# Nanobody mutations against an Oxalicibacterium DUF1902 domain-containing protein

Target, the DUF1902 domain-containing protein: MFIPKISIERLSPGLYGWQVSCSEEVMDRDAGDTSIADCLDHAVDVIPPNVALVEIVYCDAHMATMPVNAVRDKAMEVARQIKSLHSALVETA

Starting nanobody, numbered sequentially rather than by an antibody scheme: QVQLVESGGGLVQAGGSLRLSCAASGSISNAVFIGWYRQAPGKQRELVAAIFRNGKIAYADSVKGRFTLSRDNAKNTVYLQMNSLKPEDTAVYYCNVRYTRDYWGQGTQVTVSS

Structure prediction before any mutation:
Amino acid sequence: MFIPKISIERLSPGLYGWQVSCSEEVMDRDAGDTSIADCLDHAVDVIPPNVALVEIVYCDAHMATMPVNAVRDKAMEVARQIKSLHSALVETA
Amino acid sequence: QVQLVESGGGLVQAGGSLRLSCAASGSISNAVFIGWYRQAPGKQRELVAAIFRNGKIAYADSVKGRFTLSRDNAKNTVYLQMNSLKPEDTAVYYCNVRYTRDYWGQGTQVTVSS
């Protein structure tokens, strides 16, 4: 099974970059989006249609592995979950 | 492999101006991200200004209206015009160009005296 990775970096407050990789090979990347949801929307378009699952990493921390269609259909909800999970991780550190 | 060489740093009095240059050994027209970071002693490196692939330019709040980022693709060079400099702008300034890999310059010192 082939699971690509969407990695999202916060470049500064309100400014993000993303990349999609498979087995440590970068398939595509971009920067300049102003929300995590926009990063997800752009990154998910890089993933081939026959791929079922995607791993999401935010600021070098694993967030989730979930269906590609959940990201494609519900990017805003997924982004909110990522923010909540990351905030929880930072607070317990 | 892309090499980046910064220049234009130095000592300047508060209120003065400097222009930083970053010359790349390869084309910058296809870069995903072209930007300047700075790091003051004891502080984390922070983004100062960036040009994205789509042509948008972003600035840190602390430098908006004072610094101007530009590029010359024909010369593979990025410029940071720094006006109305303050002692708080004192730092080592680093050029960063990103493709599928990230490239960094060696840094150039900017010192602003009061």

All structures and binding outcomes here were predicted by computer, and none was measured in an assay.

## CDR3 and CDR1

Round 1 put glutamate in place of the binder's Arg98, which made for a far worse predicted binder. The arginine had formed a salt bridge with target Glu9, despite lying near the like charge of target Arg29. The mutant had no reliable pose, plausibly because an attraction to Glu9 had become a repulsion. The starting design remained the incumbent.

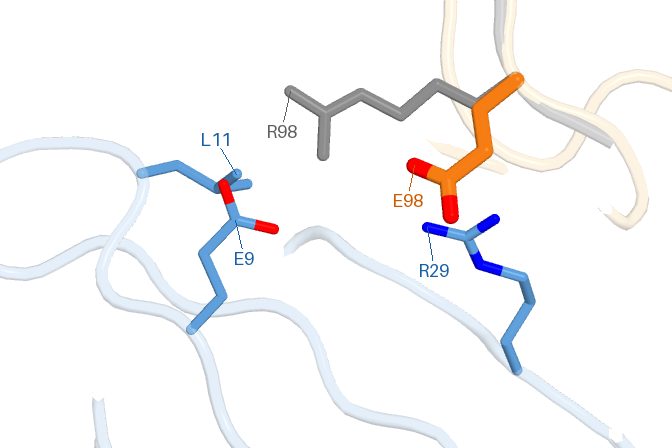
Glutamate (orange) in place of Arg98 (gray), laid onto the earlier design's pose, with target Glu9, Leu11 and Arg29 (blue). Throughout, dashed lines are the polar contacts of just the one model drawn; only those that persist from model to model count as bonds in the text.

Under round 2's tyrosine in place of the binder's Arg101, predicted affinity went up. Both side chains only grazed target Arg29, so the contacts did not explain the gain. The pose shifted, and removing a positive charge near Arg29 may have helped. This mutant became the incumbent.

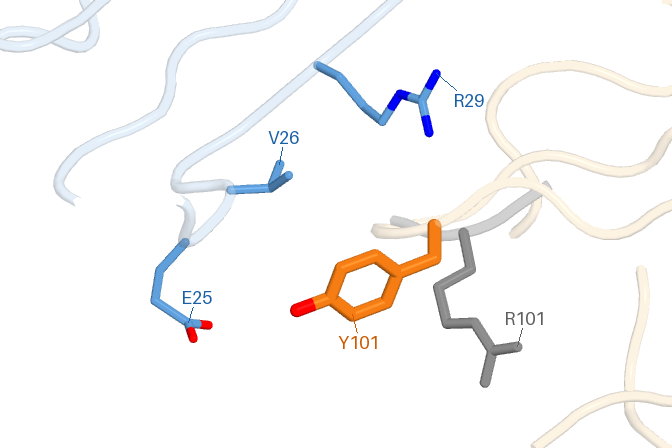
Tyrosine in place of Arg101, with target Glu25, Val26 and Arg29.

In round 3, the mutant with glutamate in place of the binder's Tyr99 looked like a wash in the predictions. Either residue hydrogen-bonded to target Arg29 through its own backbone, which probably left the side chain little to contribute. Tyr99 stayed.

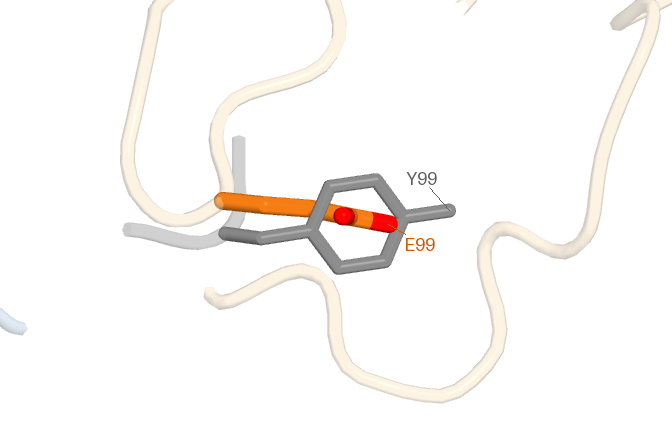
Glutamate in place of Tyr99, with no target residue close enough to draw.

In round 4, as a result of isoleucine in place of the binder's Phe33, predicted affinity was lost. Both residues packed against target Leu11 and Ala31. With the partners unchanged, shape was a possible cause, since isoleucine branches close to the backbone and may have fitted this nonpolar patch less well. The mutation was dropped.

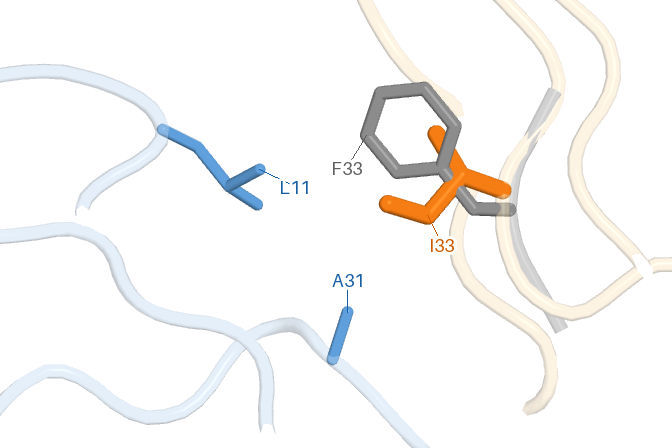
Isoleucine in place of Phe33, with target Leu11 and Ala31.

## CDR2 and CDR3

For predicted binding, round 5's tyrosine in place of the binder's Ala58 was beneficial. Alanine had scarcely reached target Leu15, whereas tyrosine packed against it and hydrogen-bonded to target Ser12. A ring with a polar tip suits such a pair of neighbours, and this apparently outweighed the loss of a salt bridge between binder Arg53 and target Asp30. The incumbent now carried Tyr58 and Tyr101.

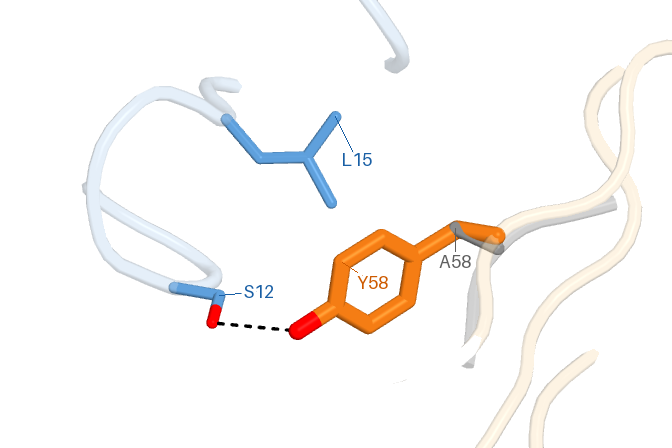
Tyrosine in place of Ala58, with target Ser12 and Leu15.

Round 6 restored arginine in place of the binder's Tyr101, making for a worse binder in the model. Contact with target Arg29 remained marginal, but binder Phe33 lost its packing against target Ala31. As in round 2, the effect seemed indirect, perhaps acting through charge or how the nanobody sat. Tyr101 was kept.

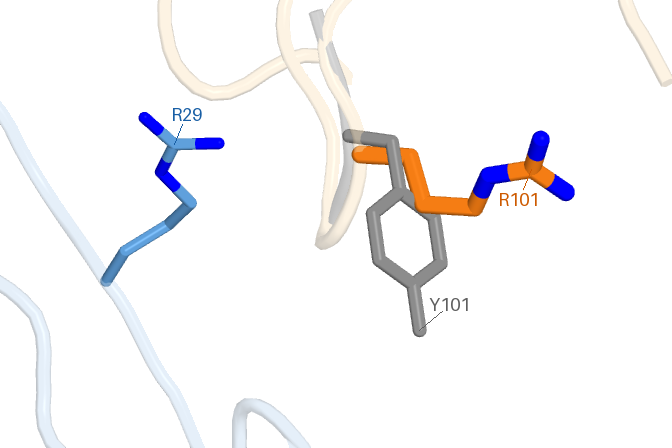
Arginine in place of Tyr101, with target Arg29.

With glutamate in place of the binder's Asp102 in round 7, computed affinity went down. Aspartate's salt bridge with target Arg29 gave way to a glancing contact, and binder Tyr99 lost its backbone hydrogen bond to the same arginine. The charge was unchanged, so the extra methylene probably misplaced the carboxylate. Asp102 stayed.

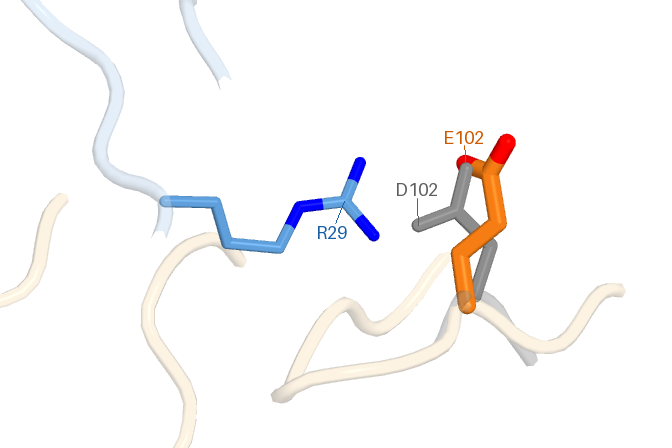
Glutamate in place of Asp102, with target Arg29.

Round 8's mutant, with isoleucine in place of the binder's Thr100, looked about even with the incumbent in predicted binding. Both of these branched residues packed against target Val26 and made a backbone hydrogen bond to target Arg29. The threonine hydroxyl therefore seemed dispensable, but the mutation was not adopted.

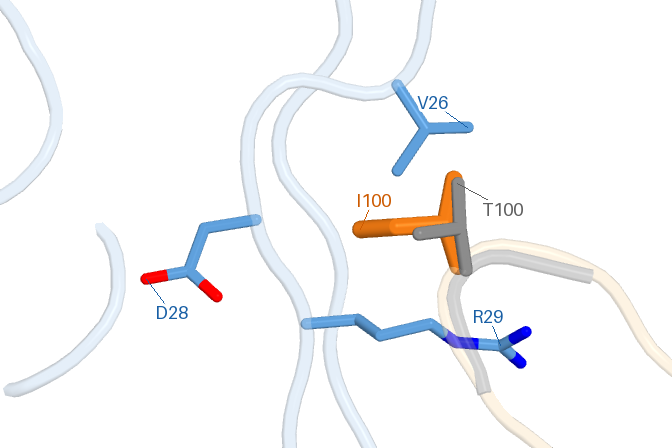
Isoleucine in place of Thr100, with target Val26, Asp28 and Arg29.

In round 9, tyrosine in place of the binder's Arg98 cost a great deal of predicted affinity. Arginine had bridged to target Glu9 and packed against target Arg29, while the mutant yielded no dependable pose. Tyrosine brought no negative charge, which suggested that losing the salt bridge was damaging even without added repulsion. Arg98 was retained.

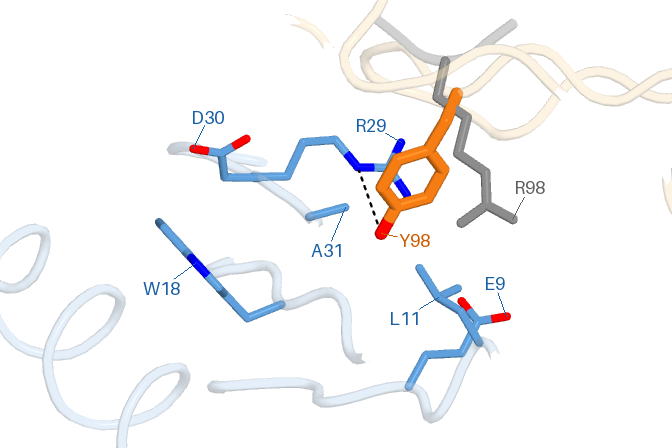
Tyrosine in place of Arg98, with target Glu9, Leu11, Trp18, Arg29, Asp30 and Ala31.

## CDR1 and the flanking loops

In round 10, methionine in place of the binder's Phe33 was beneficial for modelled binding. It kept the packing against target Leu11 and Ala31. Elsewhere, binder Val32 gained packing against Ala31, and binder Arg53 recovered its salt bridge with target Asp30. A flexible, unbranched side chain may have let these neighbours settle in better than phenylalanine or isoleucine did. Met33 joined the two tyrosines in the incumbent.

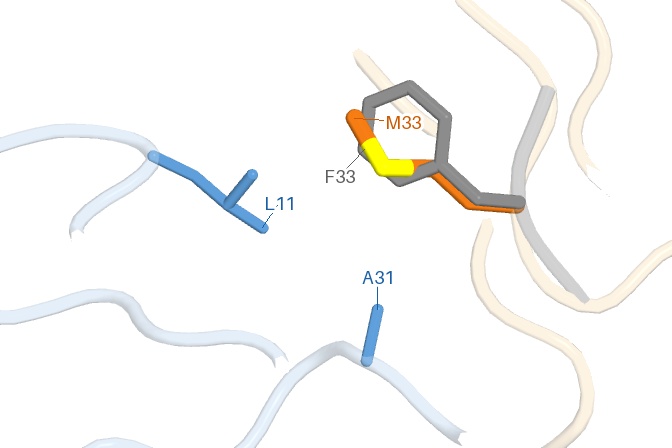
Methionine in place of Phe33, with target Leu11 and Ala31.

Round 11 put serine in place of the binder's Lys56, which made for an essentially unchanged predicted binder. Lysine had only brushed target Thr34, and serine made no consistent contact, so there was probably little to lose at this edge. The incumbent kept Lys56.

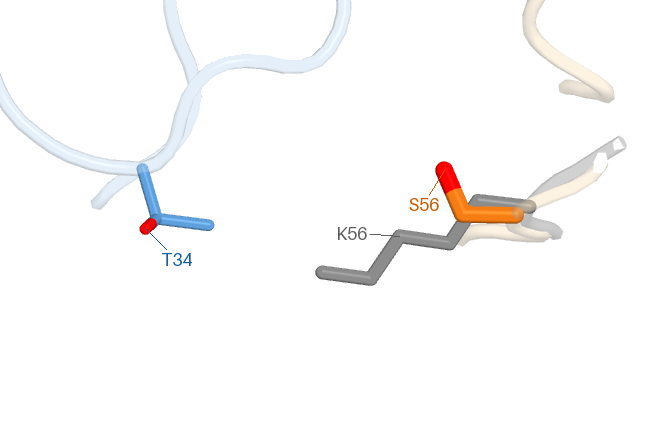
Serine in place of Lys56, with target Thr34.

Under isoleucine in place of the binder's Thr100, tried on the Met33 incumbent in round 12, predicted affinity held steady. Packing with target Val26 and the backbone bond to target Arg29 both persisted. Binder Arg98 gained packing against Arg29, with no evident benefit. Thr100 stayed.

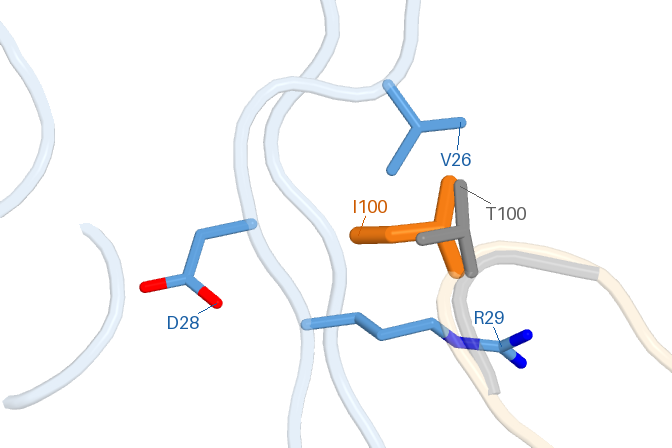
Isoleucine in place of Thr100, with target Val26, Asp28 and Arg29.

In round 13, the mutant with tyrosine in place of the binder's Met33 looked like a large step backward in the predictions. Tyrosine kept contact with target Ala31 but lost target Leu11. Binder Arg98 gained packing against target Arg29, while binder Tyr99 lost its backbone bond there. Since phenylalanine had packed against Leu11, the added hydroxyl may have been too bulky or polar for this patch. Met33 was kept.

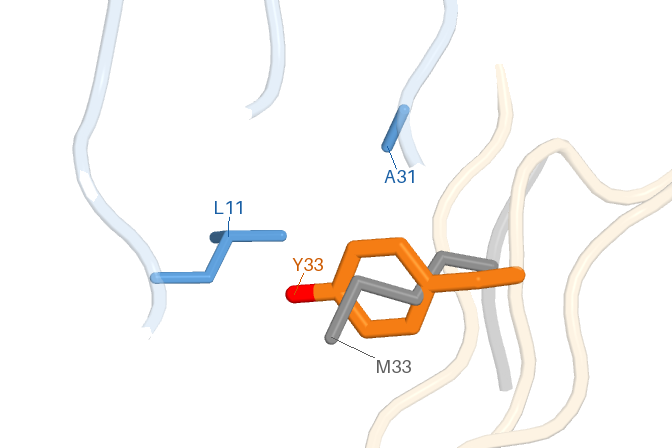
Tyrosine in place of Met33, with target Leu11 and Ala31.

As a result of round 14's tryptophan in place of the binder's Thr100, computed affinity was lost. The larger ring extended the packing from target Val26 to Met27 and Asp28, and the backbone bond to target Arg29 survived. These contacts did not account for the decline, though tryptophan may have been harder to accommodate than threonine or isoleucine. The mutation was discarded.

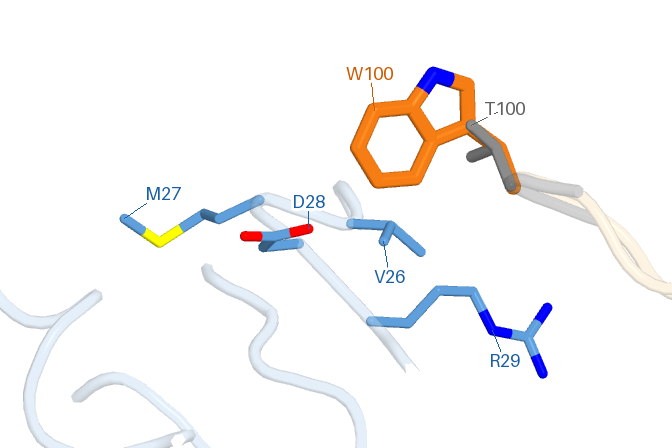
Tryptophan in place of Thr100, with target Val26, Met27, Asp28 and Arg29.

For predicted binding, round 15's asparagine in place of the binder's Arg98 was very harmful. The short, neutral side chain hydrogen-bonded to target Arg29, but the salt bridge with target Glu9 was gone, and binder Met33 lost its packing against target Leu11. Together with glutamate and tyrosine, this pointed to a need for a long, positive side chain. Arg98 stayed.

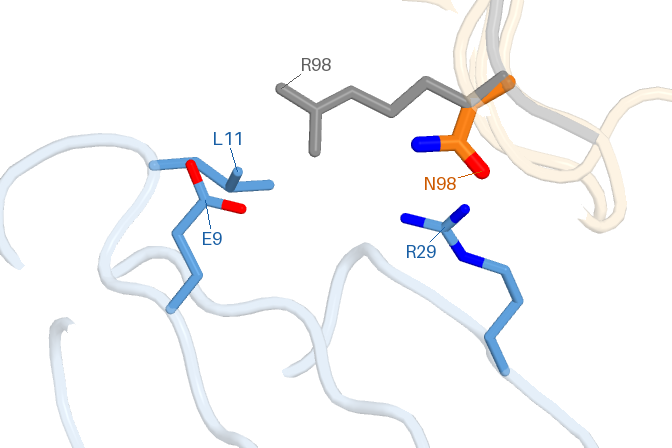
Asparagine in place of Arg98, with target Glu9, Leu11 and Arg29.

## The CDR2 tip and the CDR3 base

Round 16 put histidine in place of the binder's Arg53, making for a worse predicted binder. Arginine had formed a salt bridge with target Asp30 and a hydrogen bond to the backbone of target Arg29. Histidine only hydrogen-bonded to Asp30, probably because it is shorter and mostly uncharged. The incumbent stood.

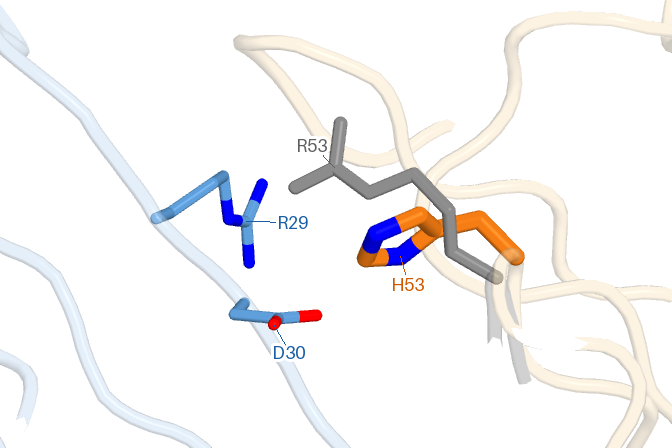
Histidine in place of Arg53, with target Arg29 and Asp30.

Under round 17's leucine in place of the binder's Phe52, modelled affinity went down. The ring had packed across target Leu11, Leu15, Ala31 and Gly32, whereas leucine reached only Gly32. Although still hydrophobic, it seemed too small to cover that surface. Phe52 was retained.

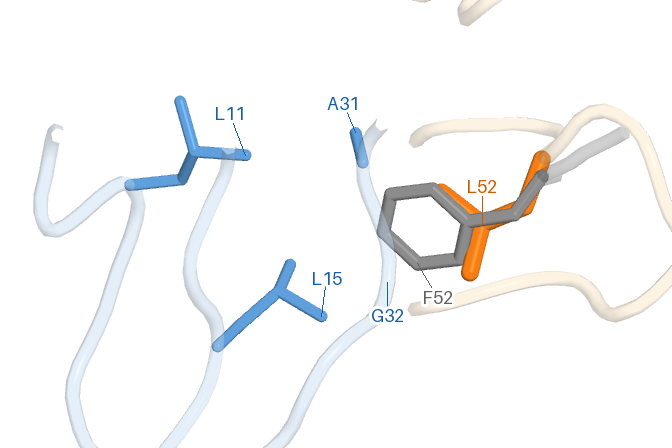
Leucine in place of Phe52, with target Leu11, Leu15, Ala31 and Gly32.

In round 18, the mutant with alanine in place of the binder's Asp102 looked like a major setback for predicted binding. Without the carboxylate that had paired with target Arg29, the model found no convincing pose. Removing the charge apparently cost more than misplacing it with glutamate had. The mutation was dropped.

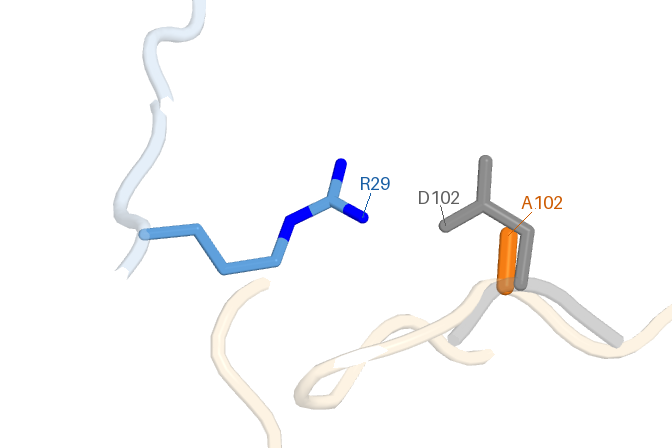
Alanine in place of Asp102, with target Arg29.

In round 19, as a result of tyrosine in place of the binder's Asp102, much predicted affinity was lost. No trustworthy pose emerged, suggesting that a ring and hydroxyl could not stand in for the salt bridge with target Arg29. Asp102 stayed.

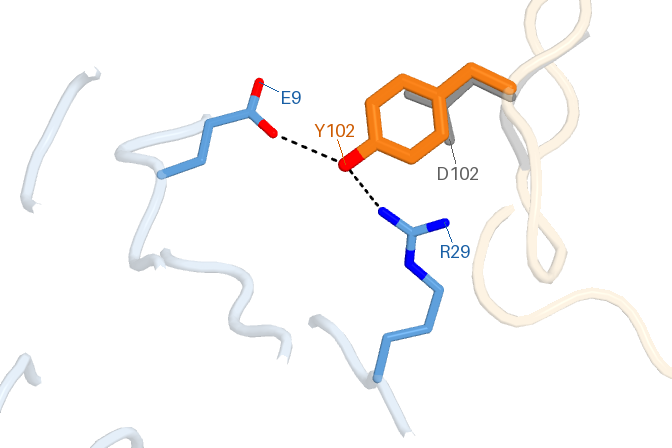
Tyrosine in place of Asp102, with target Glu9 and Arg29.

## The resulting complex

The best design was the round 10 incumbent, carrying Met33, Tyr58 and Tyr101. It was predicted to bind far better than the start, with moderate confidence in the modelled interface.

Its sequence: QVQLVESGGGLVQAGGSLRLSCAASGSISNAVMIGWYRQAPGKQRELVAAIFRNGKIYYADSVKGRFTLSRDNAKNTVYLQMNSLKPEDTAVYYCNVRYTYDYWGQGTQVTVSS

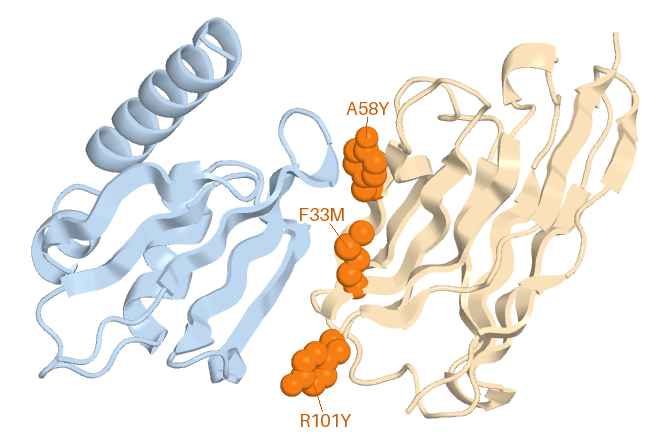
The whole final complex, with the target pale blue, the binder pale orange and side chains that differ from the start as orange spheres.

## What the predictions favored

The predictions favored a precise pairing of charges: binder Arg98 with target Glu9, and binder Asp102 with target Arg29. Every replacement tried at either position lowered predicted binding, even glutamate for aspartate. Binder Arg53 was also preferred to histidine beside target Asp30.

On the target's nonpolar surface around Leu11, Leu15, Ala31 and Gly32, they favored a broad ring at binder position 52 and flexible methionine at 33, with binder Val32 packing alongside. Tyrosine at 58 suited the target's Ser12 and Leu15. Tyrosine at 101 was preferred to arginine despite little direct contact.

Binder positions 99 and 100 held target Arg29 through their backbones and tolerated glutamate and isoleucine, respectively, while serine at 56 made little difference. The choices to avoid, on these predictions, were removing either CDR3 salt bridge, shrinking Phe52 to leucine, placing isoleucine or tyrosine at 33, and placing tryptophan at 100, where wider contact came with weaker predicted binding.